Biochemist: The target is a LysR family transcriptional regulator from Burkholderia.

Target sequence: MNLLEAMRVFVAVVEHGGLSGAASELKLDEAQVSDRIDCLERYLGCRLLQCRVHDVACTDAGVAFHVCCRRTLSAVEQAIDSAGAQAPDAHDTAHCTDFPPPGAARASSQRLSP

Starting antibody Fv: VH: QVQLQESGPGLVKPSETLSLTCTVSGFTSRWDNFHWVRQAPGKGLEWLGVINIGGETDYNTPFTSRLTISVDTSKNQFSLKLSSVTAADTAVYYCARSFGRELDHWGQGTLVTVSS VL: EIVLTQSPDFQSVTPKEKVTITCRASQSVRKNLHWYQQKPDQSPKLLIKHASTLQSGIPSRFSGSGSGTDFTLTINSLEAEDAATYYCQQSYFTPFTFGQGTKLEIK

A model of the two together, with the target as the first chain:
Amino acid sequence: MNLLEAMRVFVAVVEHGGLSGAASELKLDEAQVSDRIDCLERYLGCRLLQCRVHDVACTDAGVAFHVCCRRTLSAVEQAIDSAGAQAPDAHDTAHCTDFPPPGAARASSQRLSP
Amino acid sequence: QVQLQESGPGLVKPSETLSLTCTVSGFTSRWDNFHWVRQAPGKGLEWLGVINIGGETDYNTPFTSRLTISVDTSKNQFSLKLSSVTAADTAVYYCARSFGRELDHWGQGTLVTVSS
Amino acid sequence: EIVLTQSPDFQSVTPKEKVTITCRASQSVRKNLHWYQQKPDQSPKLLIKHASTLQSGIPSRFSGSGSGTDFTLTINSLEAEDAATYYCQQSYFTPFTFGQGTKLEIK
């Protein structure tokens, strides 16, 4: 799981108030968005979002995580901008990922809410 | 694939309660919503209401006093009860699933006739 | 409640022609509009979701466009099997609502 991507998906869902708006912004389908949220919650061991019939709402953990995600993503963007500003060739700033490639081994999970 | 199948009595007497069950098979998730939609003979589609796995519901305005939708997650079923029926409630009743908000899977429908 | 008005109510069409069906919403639904096909004695089938996204397994001769209040379903090069009733449906607010339907028949 790419944690930064999952955090961006989560922020998009919170700020659009649903899966559809986040999917449109991120050029994903809604199943891809929901899978990333489900994986993120499994990784964190807690529920961040509640699916209601007319919207998606944050849990208390979701509110706190949203604030943390905004700060973390902003810090990452600033770090990238600082590295790019010092490097005249952007190719020298290639990211090395230790994570599996996104989508290479997508796990589908069937889950009933308790 | 998600599959849905309606079941219940095809004939209901006026003033009684119409009761239907939708059995869901295949993959389901906490993001699924389950709907009832009906179609009177020769008429268009009418959305009745929705339920999620957590039991939260919303009903179409004309039905708020007569309609109850419920879910039994242990049986993978959701149900419709419509009280005080009249001949105007004669229709084919569909259950459907949405992932998000579009109704991407539908049952085959069951005709319910309200007749003395 | 958001009212969806389709046009036309009925159209008799010749195979291989282009067919256009419109759906007008009484207020903006943004992109939250979906199109269904219903053949006689069958359940509705989702064709187009979110105004313009083709559902998996639907032939590419079907397309959708629009946002806000004005939406269009287009069938390029109509085939005989496309004779059906077509419905738009909005999912922006509950209660979800359907258009009154457009019946296409083959000449």

Structural biologist: All the structures and binding outcomes here are computed, not measured.

Biochemist: Numbering sequentially along each chain, the first round is heavy E56S. Is that an upgrade or a downgrade for binding?

Structural biologist: A large predicted downgrade. Heavy Glu56, in CDR-H2, lies against target Arg52 and Val53 and hydrogen-bonds to the Val53 backbone. With serine, the antibody cannot be placed reliably, perhaps because the shorter side chain fails to reach that loop. The start remains the parent sequence, which changes only when a variant beats it.

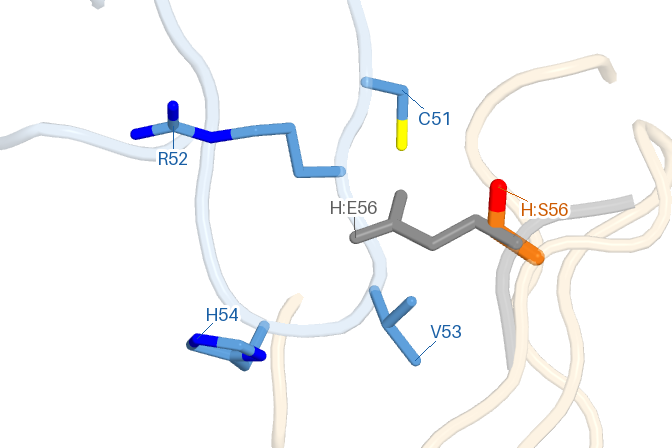
Heavy E56S, with the old side chain gray, the new one orange, and target residues including Arg52 and Val53 blue. The close-ups each come from a single predicted structure, whose polar contacts are dashed; only those that persist from model to model count as bonds in the text.

Biochemist: Does heavy F27Y with heavy R30D make a weaker or stronger partner?

Structural biologist: Much weaker, the prediction suggests. In CDR-H1, Phe27 has no consistent target contact, but Arg30 forms salt bridges with Asp38 and Glu41 on a target helix. It also hydrogen-bonds to the target's Leu49 backbone and rests against Arg47 despite their like charges. The variant has no dependable pose. Aspartate probably repels the acidic pair, though the two mutations aren't separated.

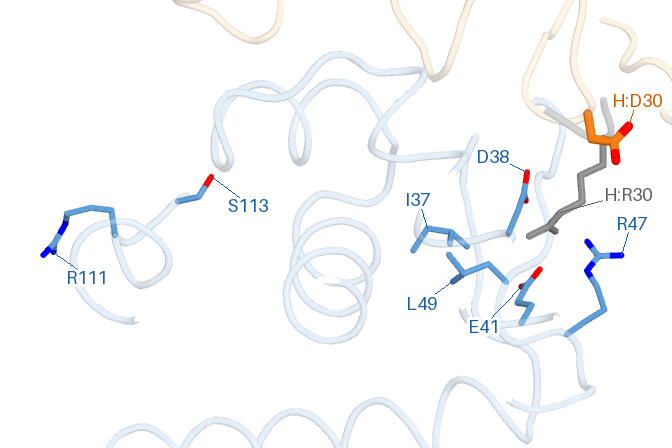
Heavy R30D with target Asp38, Glu41, Arg47 and Leu49.

Biochemist: Tell me if heavy W31H compromises binding.

Structural biologist: Yes, predicted binding is badly compromised. Heavy Trp31, also in CDR-H1, nestles against target Leu19, Ser34, Ile37, Leu49, Cys51 and Val56, and hydrogen-bonds to Asp38. Histidine leaves the docking uncertain. It is likely too small and polar for this mostly hydrophobic patch of helix and strand.

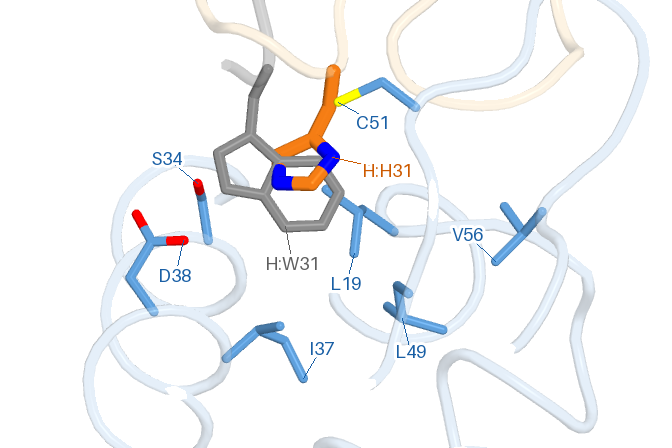
Heavy W31H with target Leu19, Ile37, Asp38 and Val56.

Biochemist: Does heavy W31Y weaken binding?

Structural biologist: No, modelled binding looks about the same. Tyrosine keeps target Leu19, Ser34, Cys51 and Val56 but loses Ile37, Leu49 and the Asp38 bond. The pose shifts: heavy Trp47 and Asp58 reach target His54, and heavy Arg97 forms a salt bridge with target Glu30. Meanwhile light His50 loses Glu30 and heavy Phe99 loses target Ala31. The gains may offset the losses, and the parent sequence keeps tryptophan.

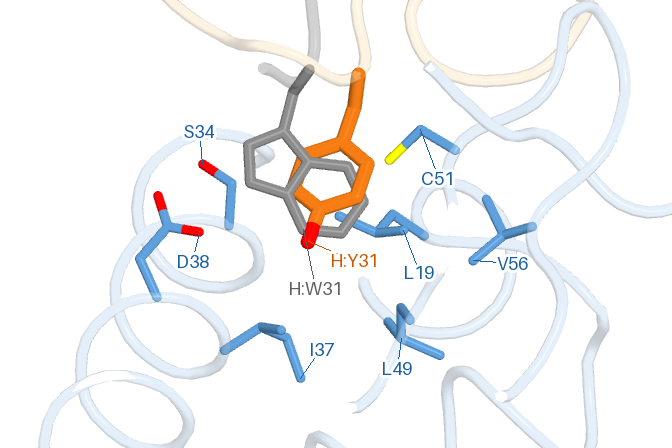
Heavy W31Y with target Leu19, Ser34, Cys51 and Val56.

Biochemist: Assume heavy R30Y and W31S go in together. Is binding predicted to drop?

Structural biologist: Yes, it's predicted to drop steeply, and no trustworthy complex emerges. The pair removes both the charge facing target Asp38 and Glu41 and the ring covering the hydrophobic patch. Either loss could contribute.

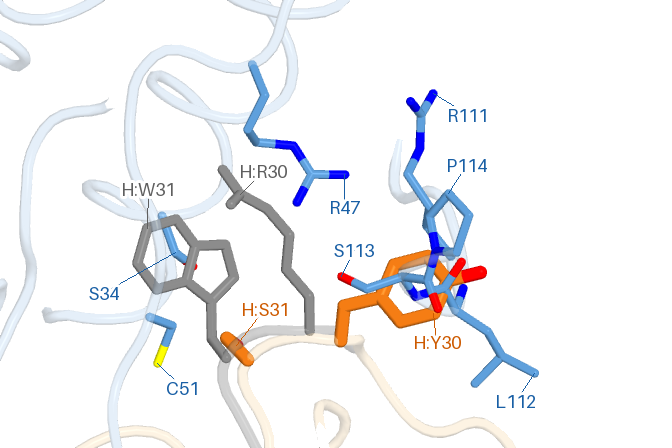
Heavy R30Y and W31S laid onto the earlier design's pose, with target Ser34, Arg47 and Cys51.

Biochemist: Does heavy D58I reduce the antibody's hold on the target?

Structural biologist: Yes, the computed hold is reduced. Heavy Asp58, in CDR-H2, only grazes target Val53, and the isoleucine variant has no reliable placement. So faint a contact doesn't explain the loss.

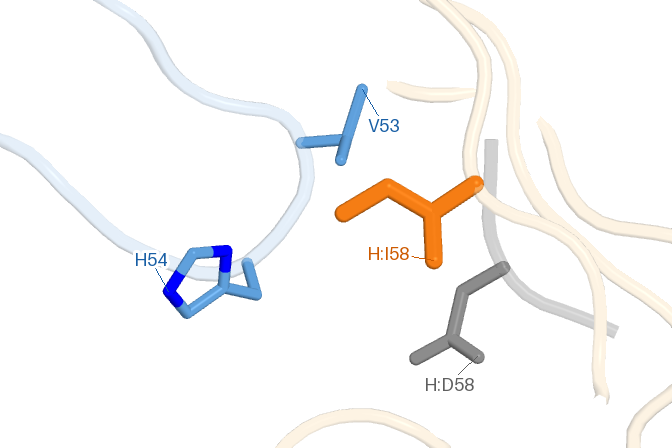
Heavy D58I with target Val53 and His54.

Biochemist: Is heavy R101D an upgrade or a downgrade?

Structural biologist: A predicted upgrade. Heavy Arg101, in CDR-H3, hydrogen-bonds to the target's His54 backbone, whereas aspartate just brushes target Ser20. Heavy Asn33 gains a hydrogen bond to the target's Val53 backbone and heavy Asp58 gains one to His54, although heavy Trp31 loses target Leu49. Removing the long arginine may let the target loop settle against these other partners. R101D enters the parent sequence.

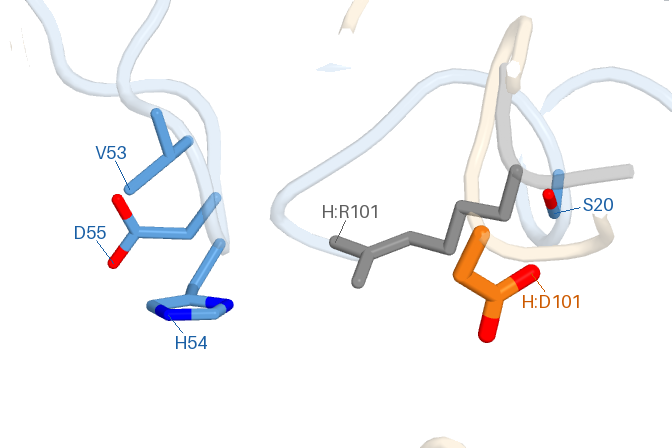
Heavy R101D with target Ser20, Val53 and His54.

Biochemist: Is the heavy F99L variant a weaker or stronger partner?

Structural biologist: Stronger, by prediction. In CDR-H3, Phe99 lies against target Glu30, Ala31 and Ser34, and leucine trades Ser34 for Leu19. Heavy Asp101 now hydrogen-bonds to target Ser20 through both backbone and side chain, and Lys49 of the light framework forms a salt bridge with target Glu30. The smaller hydrophobic residue may allow a closer fit to these helices. F99L is carried forward.

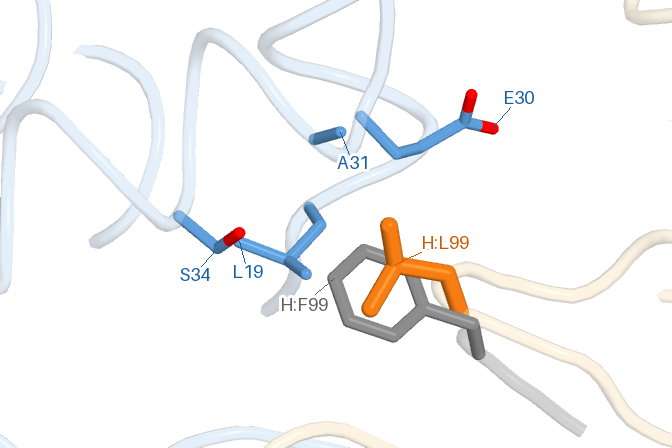
Heavy F99L with target Leu19, Glu30, Ala31 and Ser34.

Biochemist: Tell me if heavy D101S with light K31Q compromises binding.

Structural biologist: Yes, modelled binding suffers. Heavy Ser101 still hydrogen-bonds to target Ser20, but no longer through its backbone. In CDR-L1, light Gln31 hydrogen-bonds to target Ser24, which lysine only skims. Elsewhere, heavy Trp47 and Asp58 lose their contacts with target His54. Those losses may outweigh the new bond, but neither mutation can be blamed alone, and neither is kept.

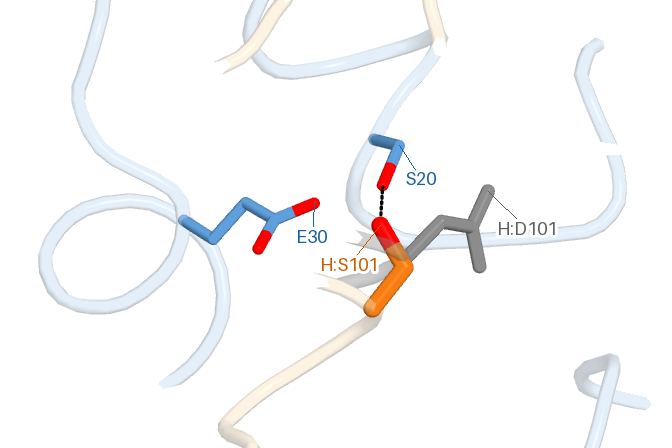
Heavy D101S with target Ser20 and Glu30.

Biochemist: Does light H50L weaken binding?

Structural biologist: No, predicted binding is essentially unchanged. Light His50, in CDR-L2, rests on target Ser20 and hydrogen-bonds to Glu30. Leucine keeps only the Ser20 contact, and heavy Asp101 loses its side-chain bond to that serine. Those bonds seem to add little here, or leucine's packing compensates. Histidine stays.

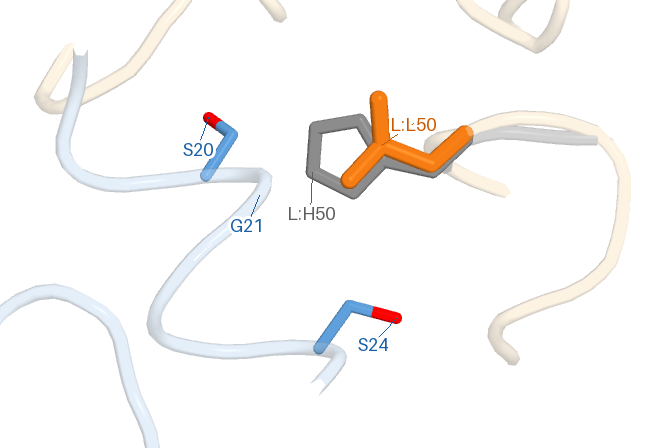
Light H50L, with the old binder laid onto the new pose, beside target Ser20, Gly21 and Ser24.

Biochemist: Suppose a round introduces heavy G54F and light F96W. Is binding predicted to drop?

Structural biologist: No, it's predicted to rise. Heavy Gly54, in CDR-H2, has no persistent target contact, and phenylalanine only just reaches target Cys51. Light Phe96, in CDR-L3, sits against target His54, which tryptophan touches more lightly. These contacts don't account for the gain or show which mutation supplies it. Both join the parent sequence.

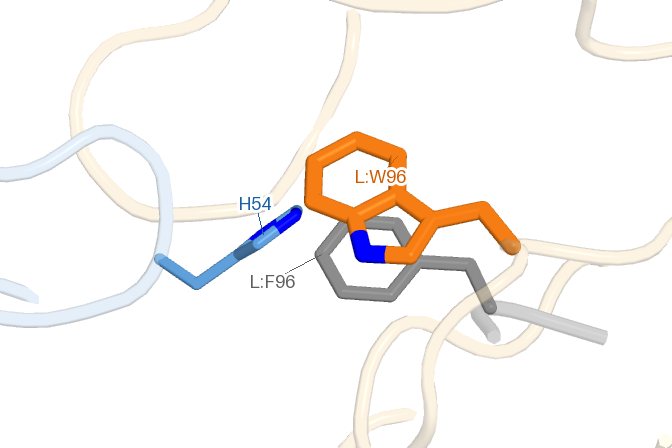
Light F96W with target His54.

Biochemist: Does heavy R30Y on its own loosen the hold?

Structural biologist: Yes, the predicted hold is greatly reduced. Tyrosine hydrogen-bonds to target Glu41 and still leans on Arg47, but arginine's salt bridges, its Cys51 contact and its bond to the Leu49 backbone are gone. Heavy Asn52 gains a bond to the target's Cys51 backbone, while heavy Asn33 stops packing against target Val53. A neutral ring apparently cannot replace a positive charge beside the acidic pair, so arginine stays.

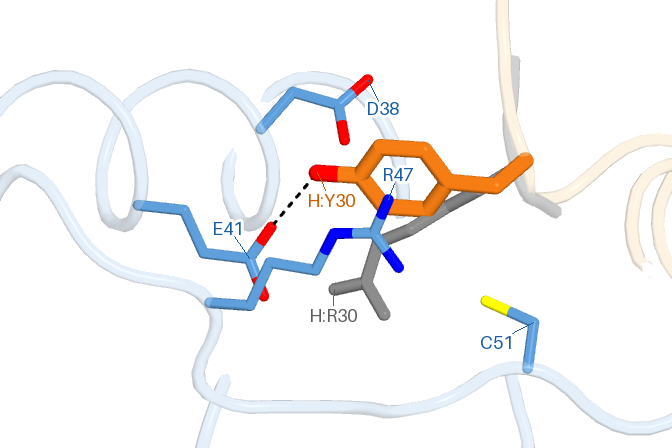
Heavy R30Y, with the old binder laid onto the new pose, beside target Asp38, Glu41, Arg47 and Cys51.

Biochemist: In this parent sequence, is heavy W31Y an upgrade or a downgrade?

Structural biologist: A predicted downgrade. Tyrosine picks up target Leu49, and heavy Phe54 settles against target Cys51, but tryptophan's contact with Ile37 and bond to Asp38 are again lost. The earlier tie comes with new contacts to target His54 and Glu30. This parent sequence already engages both, so that compensation may no longer be available.

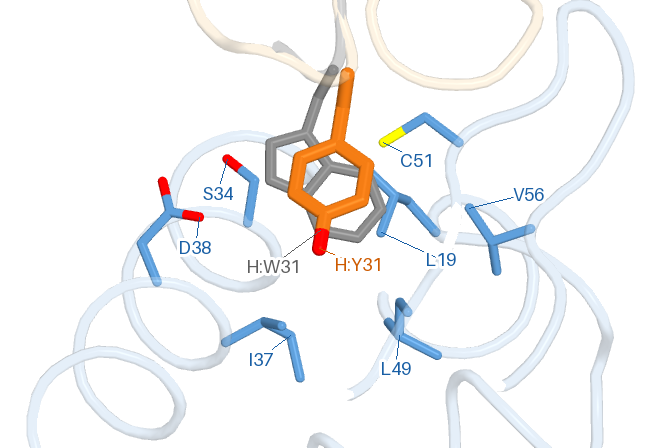
Heavy W31Y with target Ile37, Asp38, Leu49 and Cys51.

Biochemist: Does heavy N52H make a weaker or stronger partner?

Structural biologist: Far weaker, as modelled. Heavy Asn52, in CDR-H2, sits against target Val53, whereas histidine contacts Cys51 instead. The bulkier ring may fit this loop poorly, though that swap hardly explains so large a drop.

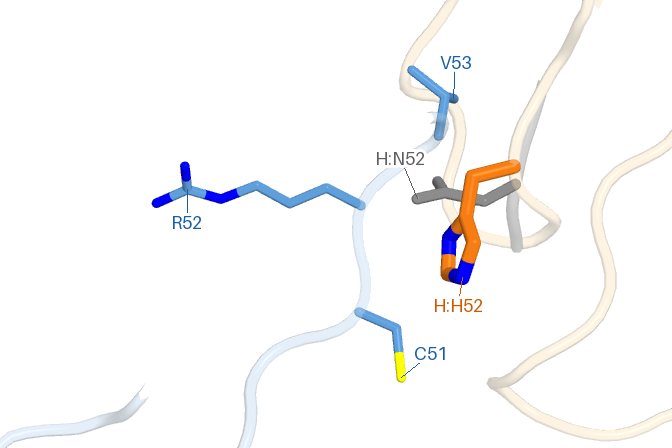
Heavy N52H with target Cys51, Arg52 and Val53.

Biochemist: Tell me if heavy W31H compromises binding in the current parent sequence.

Structural biologist: Yes, computed binding falls sharply. Histidine touches target Leu19, Leu49 and Cys51, giving up tryptophan's contacts with Ser34, Ile37, Val56 and Asp38. Heavy Arg30 also loses its bond to the target's Leu49 backbone. Heavy Ser29 and Leu99 reach target Ser34, and heavy Phe54 meets target Cys51, but these seem poor substitutes for the large ring.

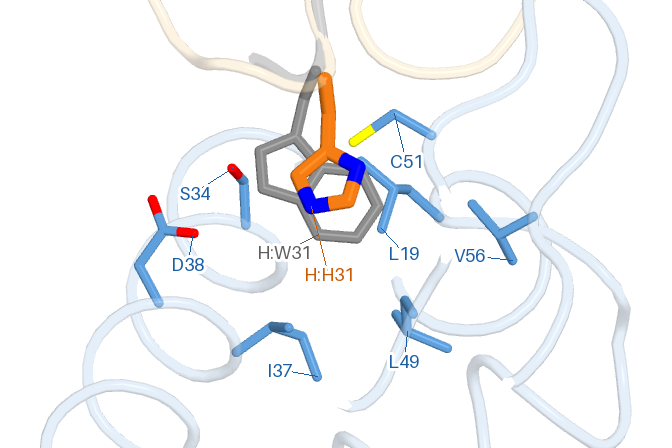
Heavy W31H with target Leu19, Ser34, Leu49 and Cys51.

Biochemist: Which design ranks highest overall?

Structural biologist: The one carrying heavy G54F, F99L and R101D with light F96W. It is predicted to bind far better than the start, and its interface is modelled with confidence.

Its sequence: VH: QVQLQESGPGLVKPSETLSLTCTVSGFTSRWDNFHWVRQAPGKGLEWLGVINIFGETDYNTPFTSRLTISVDTSKNQFSLKLSSVTAADTAVYYCARSLGDELDHWGQGTLVTVSS VL: EIVLTQSPDFQSVTPKEKVTITCRASQSVRKNLHWYQQKPDQSPKLLIKHASTLQSGIPSRFSGSGSGTDFTLTINSLEAEDAATYYCQQSYFTPWTFGQGTKLEIK

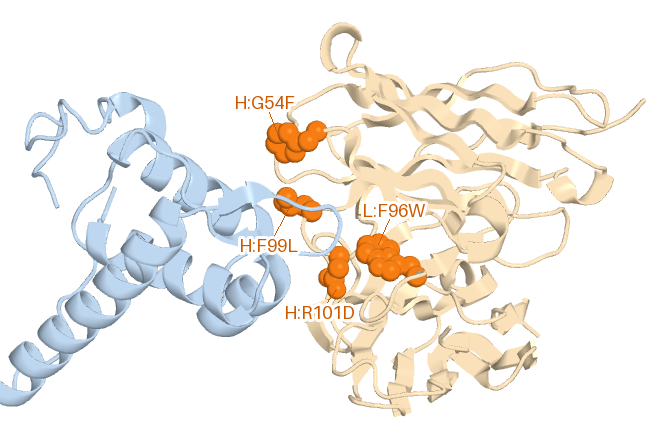
The whole final complex, with the target pale blue, the binder pale orange, and side chains that differ from the start as orange spheres.

Biochemist: What does this target want from a binder?

Structural biologist: The predictions favor two anchors in CDR-H1: a long, positive Arg30 facing target Asp38 and Glu41, and a large aromatic Trp31 that covers the hydrophobic patch while bonding to Asp38. Along the target loop from Arg52 to His54, they favor a compact heavy Asn52 and an Asp58 able to hydrogen-bond, plus the reach of heavy Glu56, at least in the starting design.

In CDR-H3, they prefer leucine to phenylalanine at 99, against target Leu19, Glu30 and Ala31, and aspartate to arginine at 101, beside target Ser20. Heavy Phe54 and light Trp96 are supported only as a pair, while light position 50 accepts histidine or leucine. The predictions argue against losing the positive charge at heavy 30, shrinking the ring at heavy 31, or placing histidine at heavy 52, serine at heavy 56 or isoleucine at heavy 58.